# Designing an antibody Fv against Brachyspira Cas2

The binder covers a patch of the CRISPR-associated endonuclease Cas2 from Brachyspira that spans an N-terminal loop, one face of a helix, and nearby strand and loop residues. Every complex described here is a computed model, and every binding outcome is a prediction drawn from those models, not a measurement.

Target sequence: MNIKKEYTILIIYDISNDKTRNKIFHILSGYGHNIQKSAFLCILTNLVYKNMLLALNKIRIEETDSICIYKLFKFKSVIIGKQLNNLFDKNYIIL

Starting Fv: VH: QITLKESGPTLVKPTQTLTLTCTVSGFSLTDYDVHWIRQPPGKALEWLGVIEYNGDTEYNAAFMSRLTITKDNSKNQVVLTMNNMDPVDTATYYCAREADDDEELAYWGQGTLVTVSS VL: DIQMTQSPSSLSASVGDRVTITCKASQDILIFLAWYQQKPGKAPKLLIYDATNRYTGVPDRFSGSGYGTDFTFTISSLQPEDIATYFCQQYLSKPFTFGQGTKLEIK

Folding the sequences together gives this model.
Amino acid sequence: MNIKKEYTILIIYDISNDKTRNKIFHILSGYGHNIQKSAFLCILTNLVYKNMLLALNKIRIEETDSICIYKLFKFKSVIIGKQLNNLFDKNYIIL
Amino acid sequence: QITLKESGPTLVKPTQTLTLTCTVSGFSLTDYDVHWIRQPPGKALEWLGVIEYNGDTEYNAAFMSRLTITKDNSKNQVVLTMNNMDPVDTATYYCAREADDDEELAYWGQGTLVTVSS
Amino acid sequence: DIQMTQSPSSLSASVGDRVTITCKASQDILIFLAWYQQKPGKAPKLLIYDATNRYTGVPDRFSGSGYGTDFTFTISSLQPEDIATYFCQQYLSKPFTFGQGTKLEIK
Repeated sequence: MNIKKEYTILIIYDISNDKTRNKIFHILSGYGHNIQKSAFLCILTNLVYKNMLLALNKIRIEETDSICIYKLFKFKSVIIGKQLNNLFDKNYIIL
Repeated sequence: QITLKESGPTLVKPTQTLTLTCTVSGFSLTDYDVHWIRQPPGKALEWLGVIEYNGDTEYNAAFMSRLTITKDNSKNQVVLTMNNMDPVDTATYYCAREADDDEELAYWGQGTLVTVSS
Repeated sequence: DIQMTQSPSSLSASVGDRVTITCKASQDILIFLAWYQQKPGKAPKLLIYDATNRYTGVPDRFSGSGYGTDFTFTISSLQPEDIATYFCQQYLSKPFTFGQGTKLEIK
């Protein structure tokens, strides 16, 4: 069976302007799940990943702002505190 | 070890059809896309097309009217067919595989020179 | 189609020199740019992917930088074995397209 490869993508952003931050939030909501105030976790093919990057690249941000995008491979995670409801693969370790 | 090797005729007459076979080893054609690229002598590389892991194809519009890429997953073979060859199609033809995580072309065959002349 | 324009088309430098080659895309390609080395009669060898990352086994004198449309490839200290033609390639969208190449010679 031929299944398109998907990747786990973590997006973390630090945006000073409220309107700009809301635009980024709404764009990312079309691609994945909000897991922290300014963090999203997405499961995407390379094509959809490129489309997300193009959409984010159109947003003008200030010199002090950042959008960090991590393509994750074979990772484990630990959650301390509030549990996350996640529809994606469960790679978490709960302490 | 990942390898790709192009094979087929080295001399083709104008108007004839070129058929090249890329034989792969060290990976499954059901998991990776394979590309065809050519390089005319002394000129830039030209991307011809790709056959994807699932069998879908995409061709460079400049060649799509006469270009077909097929594969046989069980034989580890990818086949390039190009109709109506012309002397300007004289080039070294390569097959290449993408890297594990993205679409950069990390693994190349040694190439085969195809000369198109009378 | 996305056109890739390299400069210079050729250059000559001495062993130990810092060498810089530039590549310009006709539209925004983000980070989706690779650099290849090609020696005569050989297939291209991948050196840099995603604009800045060295491929496995590539010496650290090779580096890439840039984002969007303007990209730079650098050899920090030229070695005799670096005589080759160097190409950029975009892989944001198909058809994948290559720069015309920069032929590097040693004085």

Binder residues are marked HC (heavy chain) or LC (light chain). Numbering runs sequentially along each chain and follows no antibody scheme. Each round mutates the working design, the best so far, and is compared with it.

## Round 1: methionine in place of HC Glu52, serine in place of LC Leu30, tyrosine in place of LC Phe32

Predicted affinity falls. In the starting design, LC Leu30 rests against target Leu53, Leu54 and Asn57, and LC Phe32 against target Tyr49, Lys50 and Leu53, while HC Glu52 has no consistent partner. The variant cannot be placed reliably, so lost hydrophobic cover on the helix is only a possible explanation.

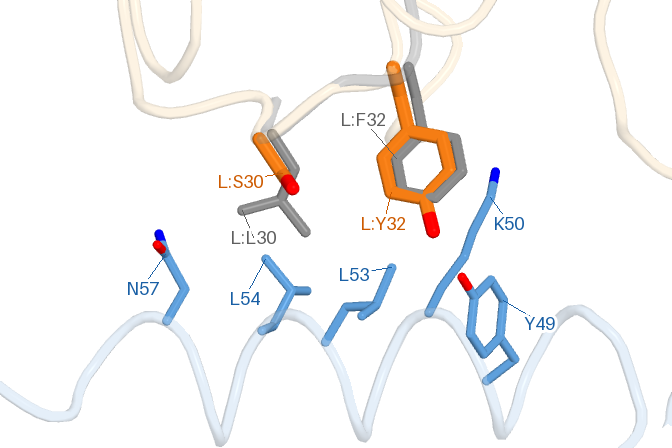
Tyrosine in place of LC Phe32 and serine in place of LC Leu30 near target Tyr49, Lys50, Leu53, Leu54 and Asn57, with old side chains gray, new ones orange and target residues blue. Only one of the repeated predictions is pictured each time, with dashes for its possible hydrogen bonds; only those that persist from model to model count as bonds in the text.

## Round 2: serine in place of HC Glu103, tyrosine in place of LC Asp28, aspartate in place of LC Tyr91

This variant is predicted to bind worse, and its position on Cas2 is uncertain. Beforehand, target Lys50 forms a salt bridge with HC Glu103 and a hydrogen bond with the LC Tyr91 backbone, and LC Asp28 hydrogen-bonds to target Asn57. Uncharged serine cannot keep the bridge, which may contribute.

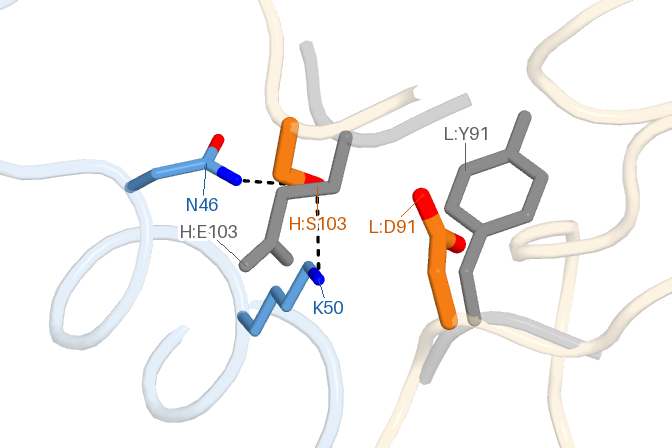
Serine in place of HC Glu103 and aspartate in place of LC Tyr91, with target Asn46 and Lys50.

## Round 3: glutamine in place of both HC Tyr53 and HC Glu98

Predicted affinity rises sharply, and this becomes the working design. Where the tyrosine lies against target Asn2 and Ile3, HC Gln53 hydrogen-bonds to the Ile3 backbone. HC Gln98 grazes target Tyr7, whereas the glutamate has no stable contact.

Elsewhere, HC Asp56 gains a salt bridge to target Lys4, LC Tyr67 stops packing against target Asn57, and LC Leu92 loses its backbone bond to target Lys50. A flexible amide may suit the exposed loop backbone, and removing an unpaired charge may help, but neither mutation is tested alone.

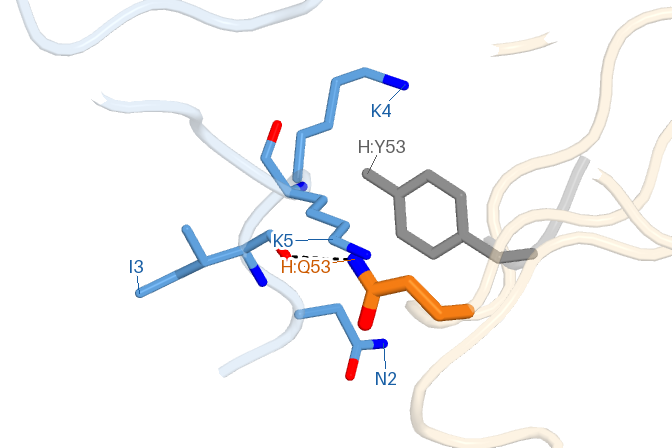
Glutamine in place of HC Tyr53, beside target Asn2 through Lys5.

## Round 4: aspartate in place of both HC Asn54 and HC Leu105

By the model, binding becomes far less likely, and no dependable complex emerges. HC Asn54 originally packs and hydrogen-bonds with target Asn2, while HC Leu105 has no regular target contact. Aspartate lacks asparagine's side-chain donor, and a charge replacing leucine could disturb the antibody's own packing.

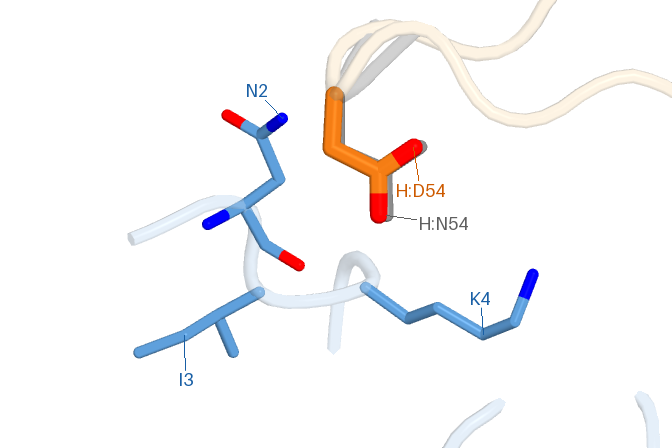
Aspartate in place of HC Asn54, overlaid on the earlier design's pose, with target Asn2, Ile3 and Lys4.

## Round 5: asparagine in place of HC Asp33, phenylalanine in place of HC Gln53, aspartate in place of HC Glu103

Together these lower predicted affinity. HC Phe53 lies along target Ile3, Lys4 and Lys5, but its ring cannot make glutamine's hydrogen bond to the Ile3 backbone, a plausible cost. HC Asp103 keeps the bridge to target Lys50, and HC position 33 has no lasting contact either way.

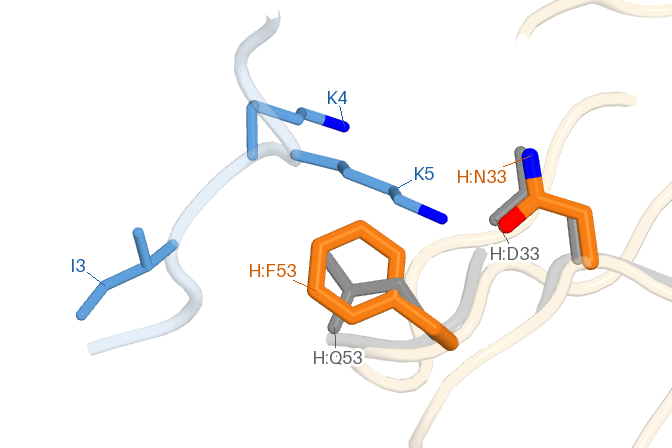
Phenylalanine in place of HC Gln53 and asparagine in place of HC Asp33, with target Ile3, Lys4 and Lys5.

## Round 6: tyrosine in place of both HC Gln53 and LC Ile31

The prediction is for worse binding. HC Tyr53 keeps a hydrogen bond to the target backbone at Ile3, adds one at Lys5, and leans on Lys4 and Lys5. Unlike the isoleucine, LC Tyr31 engages the helix, bonding to target Tyr49 and touching Leu53.

Despite other new bonds, the backbones of HC Asp100 and HC Asp101 release target Lys5 and Lys71, respectively. The larger rings may gain their contacts at the expense of HC CDR3.

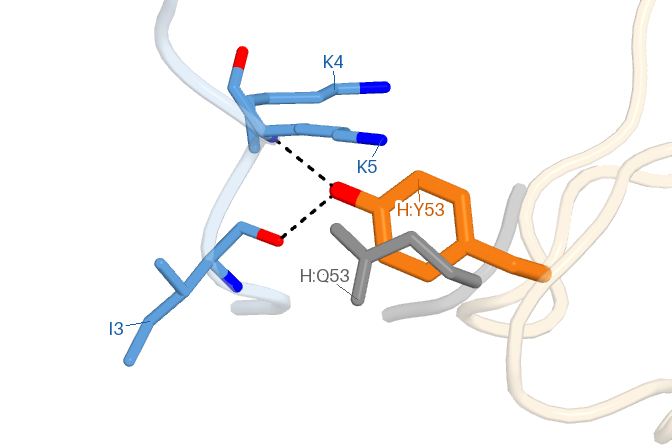
Tyrosine in place of HC Gln53, near target Ile3, Lys4 and Lys5.

## Round 7: phenylalanine in place of HC Gln98, aspartate in place of LC Phe32

Predicted affinity falls steeply, leaving no trustworthy pose. HC Gln98 only brushes target Tyr7, but LC Phe32 covers target Tyr49, Lys50 and Leu53. A short carboxylate is probably a poor substitute for that ring, though added bulk at HC position 98 could also hurt.

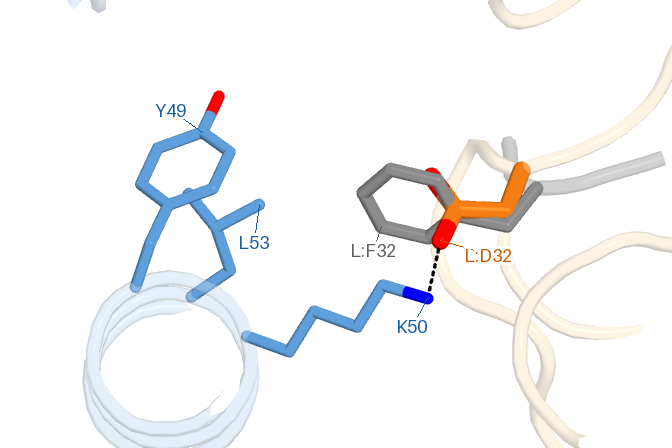
Aspartate in place of LC Phe32, with target Tyr49, Lys50 and Leu53.

## Round 8: proline in place of HC Gln98, aspartate in place of HC Glu103

Predicted affinity stays about level, so the working design stands. HC Pro98 gives up the faint contact with target Tyr7. HC Asp103 still bridges to target Lys50 and trades packing against target Asn46 for a hydrogen bond. HC Asp102 bonds to that asparagine too, without a clear net benefit.

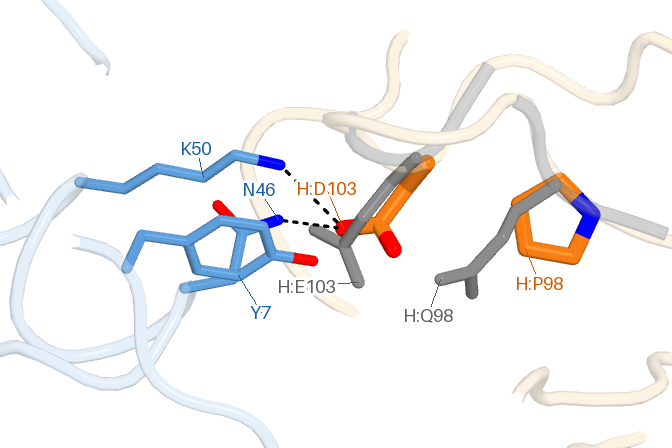
Aspartate in place of HC Glu103 and proline in place of HC Gln98, with target Tyr7, Asn46 and Lys50.

## Round 9: asparagine in place of HC Glu52, leucine in place of HC Gln98

The model rates this variant less likely to bind. Neither new residue holds a target contact, and target Lys4 loses its salt bridges to both HC Glu52 and HC Asp56. A new bridge from HC Asp101 to target Lys5 apparently does not compensate.

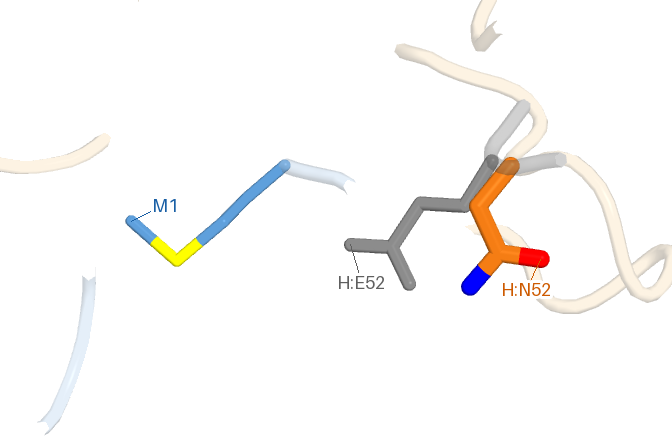
Asparagine in place of HC Glu52, with the old binder overlaid on the new pose and target Met1 drawn.

## Round 10: aspartate in place of HC Glu52, glutamine in place of LC Asp28

Predicted binding is essentially unchanged, and neither mutation is kept. HC Asp52 preserves the bridge to target Lys4, suggesting that charge matters more than length here. LC Gln28 loses the hydrogen bond to target Asn57 and only skims that residue and target Leu54.

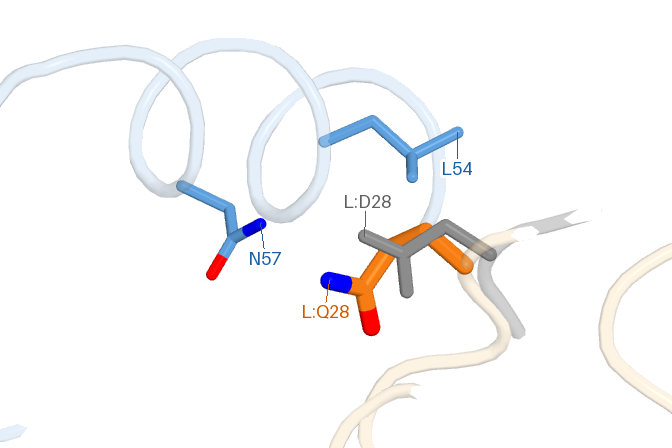
Glutamine in place of LC Asp28, beside target Leu54 and Asn57.

## Round 11: aspartate in place of both HC Tyr32 and LC Tyr91

With this pair, predicted affinity drops. HC Asp32 turns a glancing contact with target Lys5 into a salt bridge, and LC Asp91 retains its backbone bond to target Lys50. These contacts do not explain the decline.

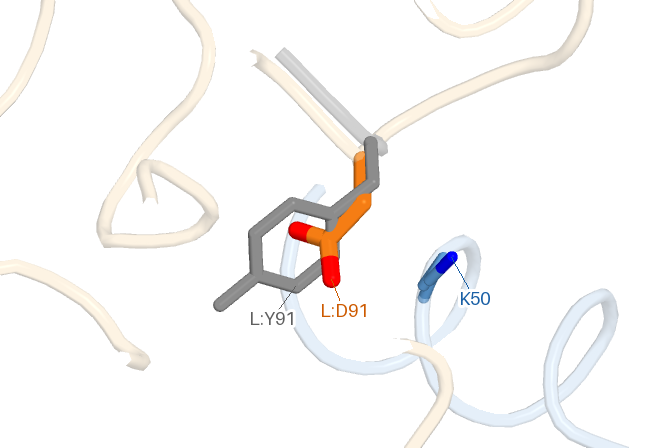
Aspartate in place of LC Tyr91, near target Lys50.

## Round 12: glutamate in place of HC Asp101, aspartate in place of HC Glu103

The variant is predicted to bind better and becomes the working design. HC Glu101 keeps its backbone bond to target Lys71 and now packs against target Phe73. HC Asp103 holds the bridge to target Lys50 and, with HC Asp102, gains a hydrogen bond to target Asn46. HC Thr30 also meets target Asn2.

Because those Asn46 bonds bring no clear gain in round 8, the longer reach of HC Glu101 may matter, although it is never tested alone.

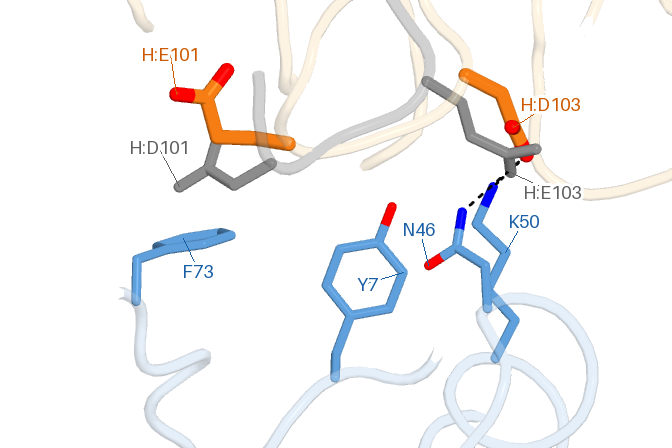
Glutamate in place of HC Asp101 and aspartate in place of HC Glu103, with target Tyr7, Asn46, Lys50 and Phe73.

## Round 13: tyrosine in place of HC Asp56, serine in place of HC Asp100

Binding is less likely, by the model. HC Tyr56 replaces a salt bridge to target Lys4 with simple packing. HC Ser100 loses the backbone bond to target Lys5, scarcely reaching it or target Tyr7. Removing two acids probably weakens attraction to this basic loop.

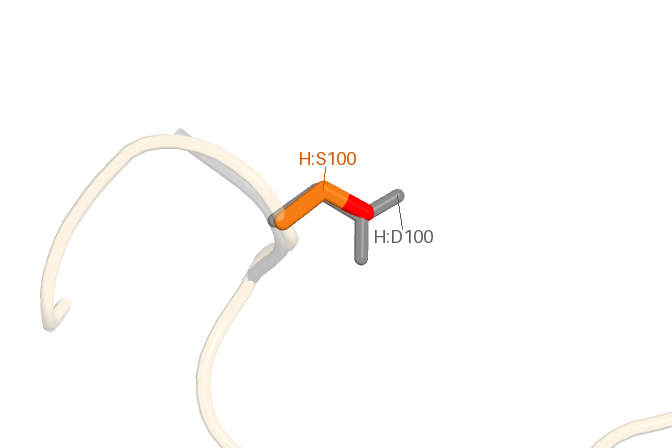
Serine in place of HC Asp100, with no target residue close enough to draw.

## Round 14: glycine in place of HC Ala99, glutamate in place of HC Asp100, phenylalanine in place of LC Leu30

Predicted affinity rises, and all three mutations enter the working design. HC Glu100 keeps its backbone bond to target Lys5 and adds a salt bridge, plausibly through its extra methylene. LC Phe30 presents a larger hydrophobic face to the same target Leu53, Leu54 and Asn57, while LC Leu92 loses touch with target Leu54. HC position 99 has no persistent contact before or after. The individual contributions cannot be separated.

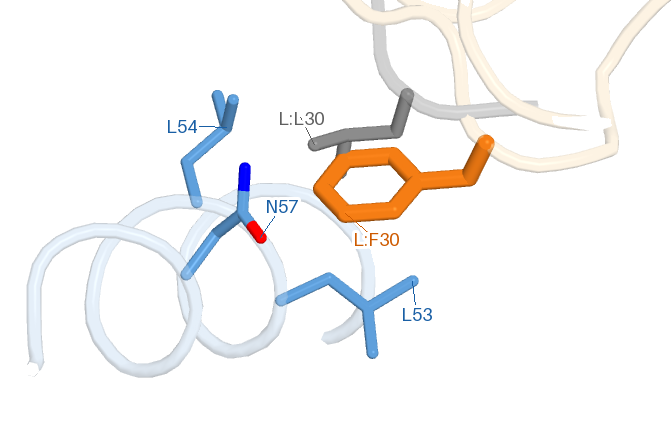
Phenylalanine in place of LC Leu30, with target Leu53, Leu54 and Asn57.

## Round 15: histidine in place of HC Glu100, glutamate in place of LC Tyr91

This design is predicted to bind far worse. Both positions keep their backbone bonds, to target Lys5 and Lys50 respectively, but HC His100 loses the salt bridge. Contacts from HC Gln53, HC Asn54 and HC Asp56 to the target loop also disappear, although HC Asp33 gains a bridge to target Lys4. A looser hold on that loop may contribute.

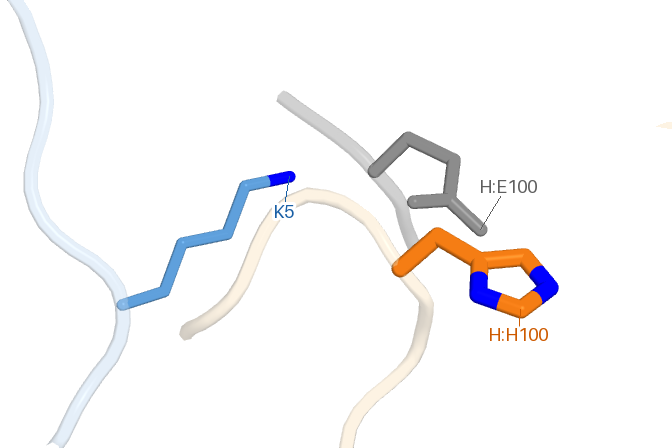
Histidine in place of HC Glu100, beside target Lys5.

## The final design

The best design comes from round 14 and is predicted to bind far better than the start. It carries HC Gln53, Gln98, Gly99, Glu100, Glu101 and Asp103, plus LC Phe30, and its interface is modelled with confidence.

Final Fv: VH: QITLKESGPTLVKPTQTLTLTCTVSGFSLTDYDVHWIRQPPGKALEWLGVIEQNGDTEYNAAFMSRLTITKDNSKNQVVLTMNNMDPVDTATYYCARQGEEDDELAYWGQGTLVTVSS VL: DIQMTQSPSSLSASVGDRVTITCKASQDIFIFLAWYQQKPGKAPKLLIYDATNRYTGVPDRFSGSGYGTDFTFTISSLQPEDIATYFCQQYLSKPFTFGQGTKLEIK

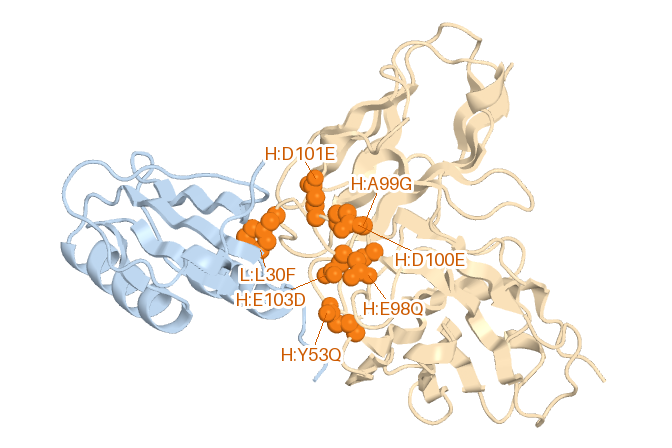
The final complex, with Cas2 pale blue, the binder pale orange and side chains that differ from the start as orange spheres.

## What Cas2 wants from a binder

The predictions favor acids that reach the target's lysines: HC positions 52 and 56 for Lys4, HC Glu100 for Lys5, HC Asp102 for Lys50 and Lys71, and HC Asp103 for Lys50. They also favor neutral amides at HC positions 53 and 54 along the target's N-terminal loop, HC Glu101 against target Phe73, and hydrophobic side chains at LC positions 30 and 32 over the helix around target Leu53.

They disfavor removing the lysine-paired acids, putting aromatic rings at HC position 53, or placing small polar residues at LC positions 30 and 32. Extra negative charge is no general solution: every variant with an acid at HC position 54 or LC position 91 is predicted to bind worse. Since each round combines mutations, these preferences for single positions remain inferences.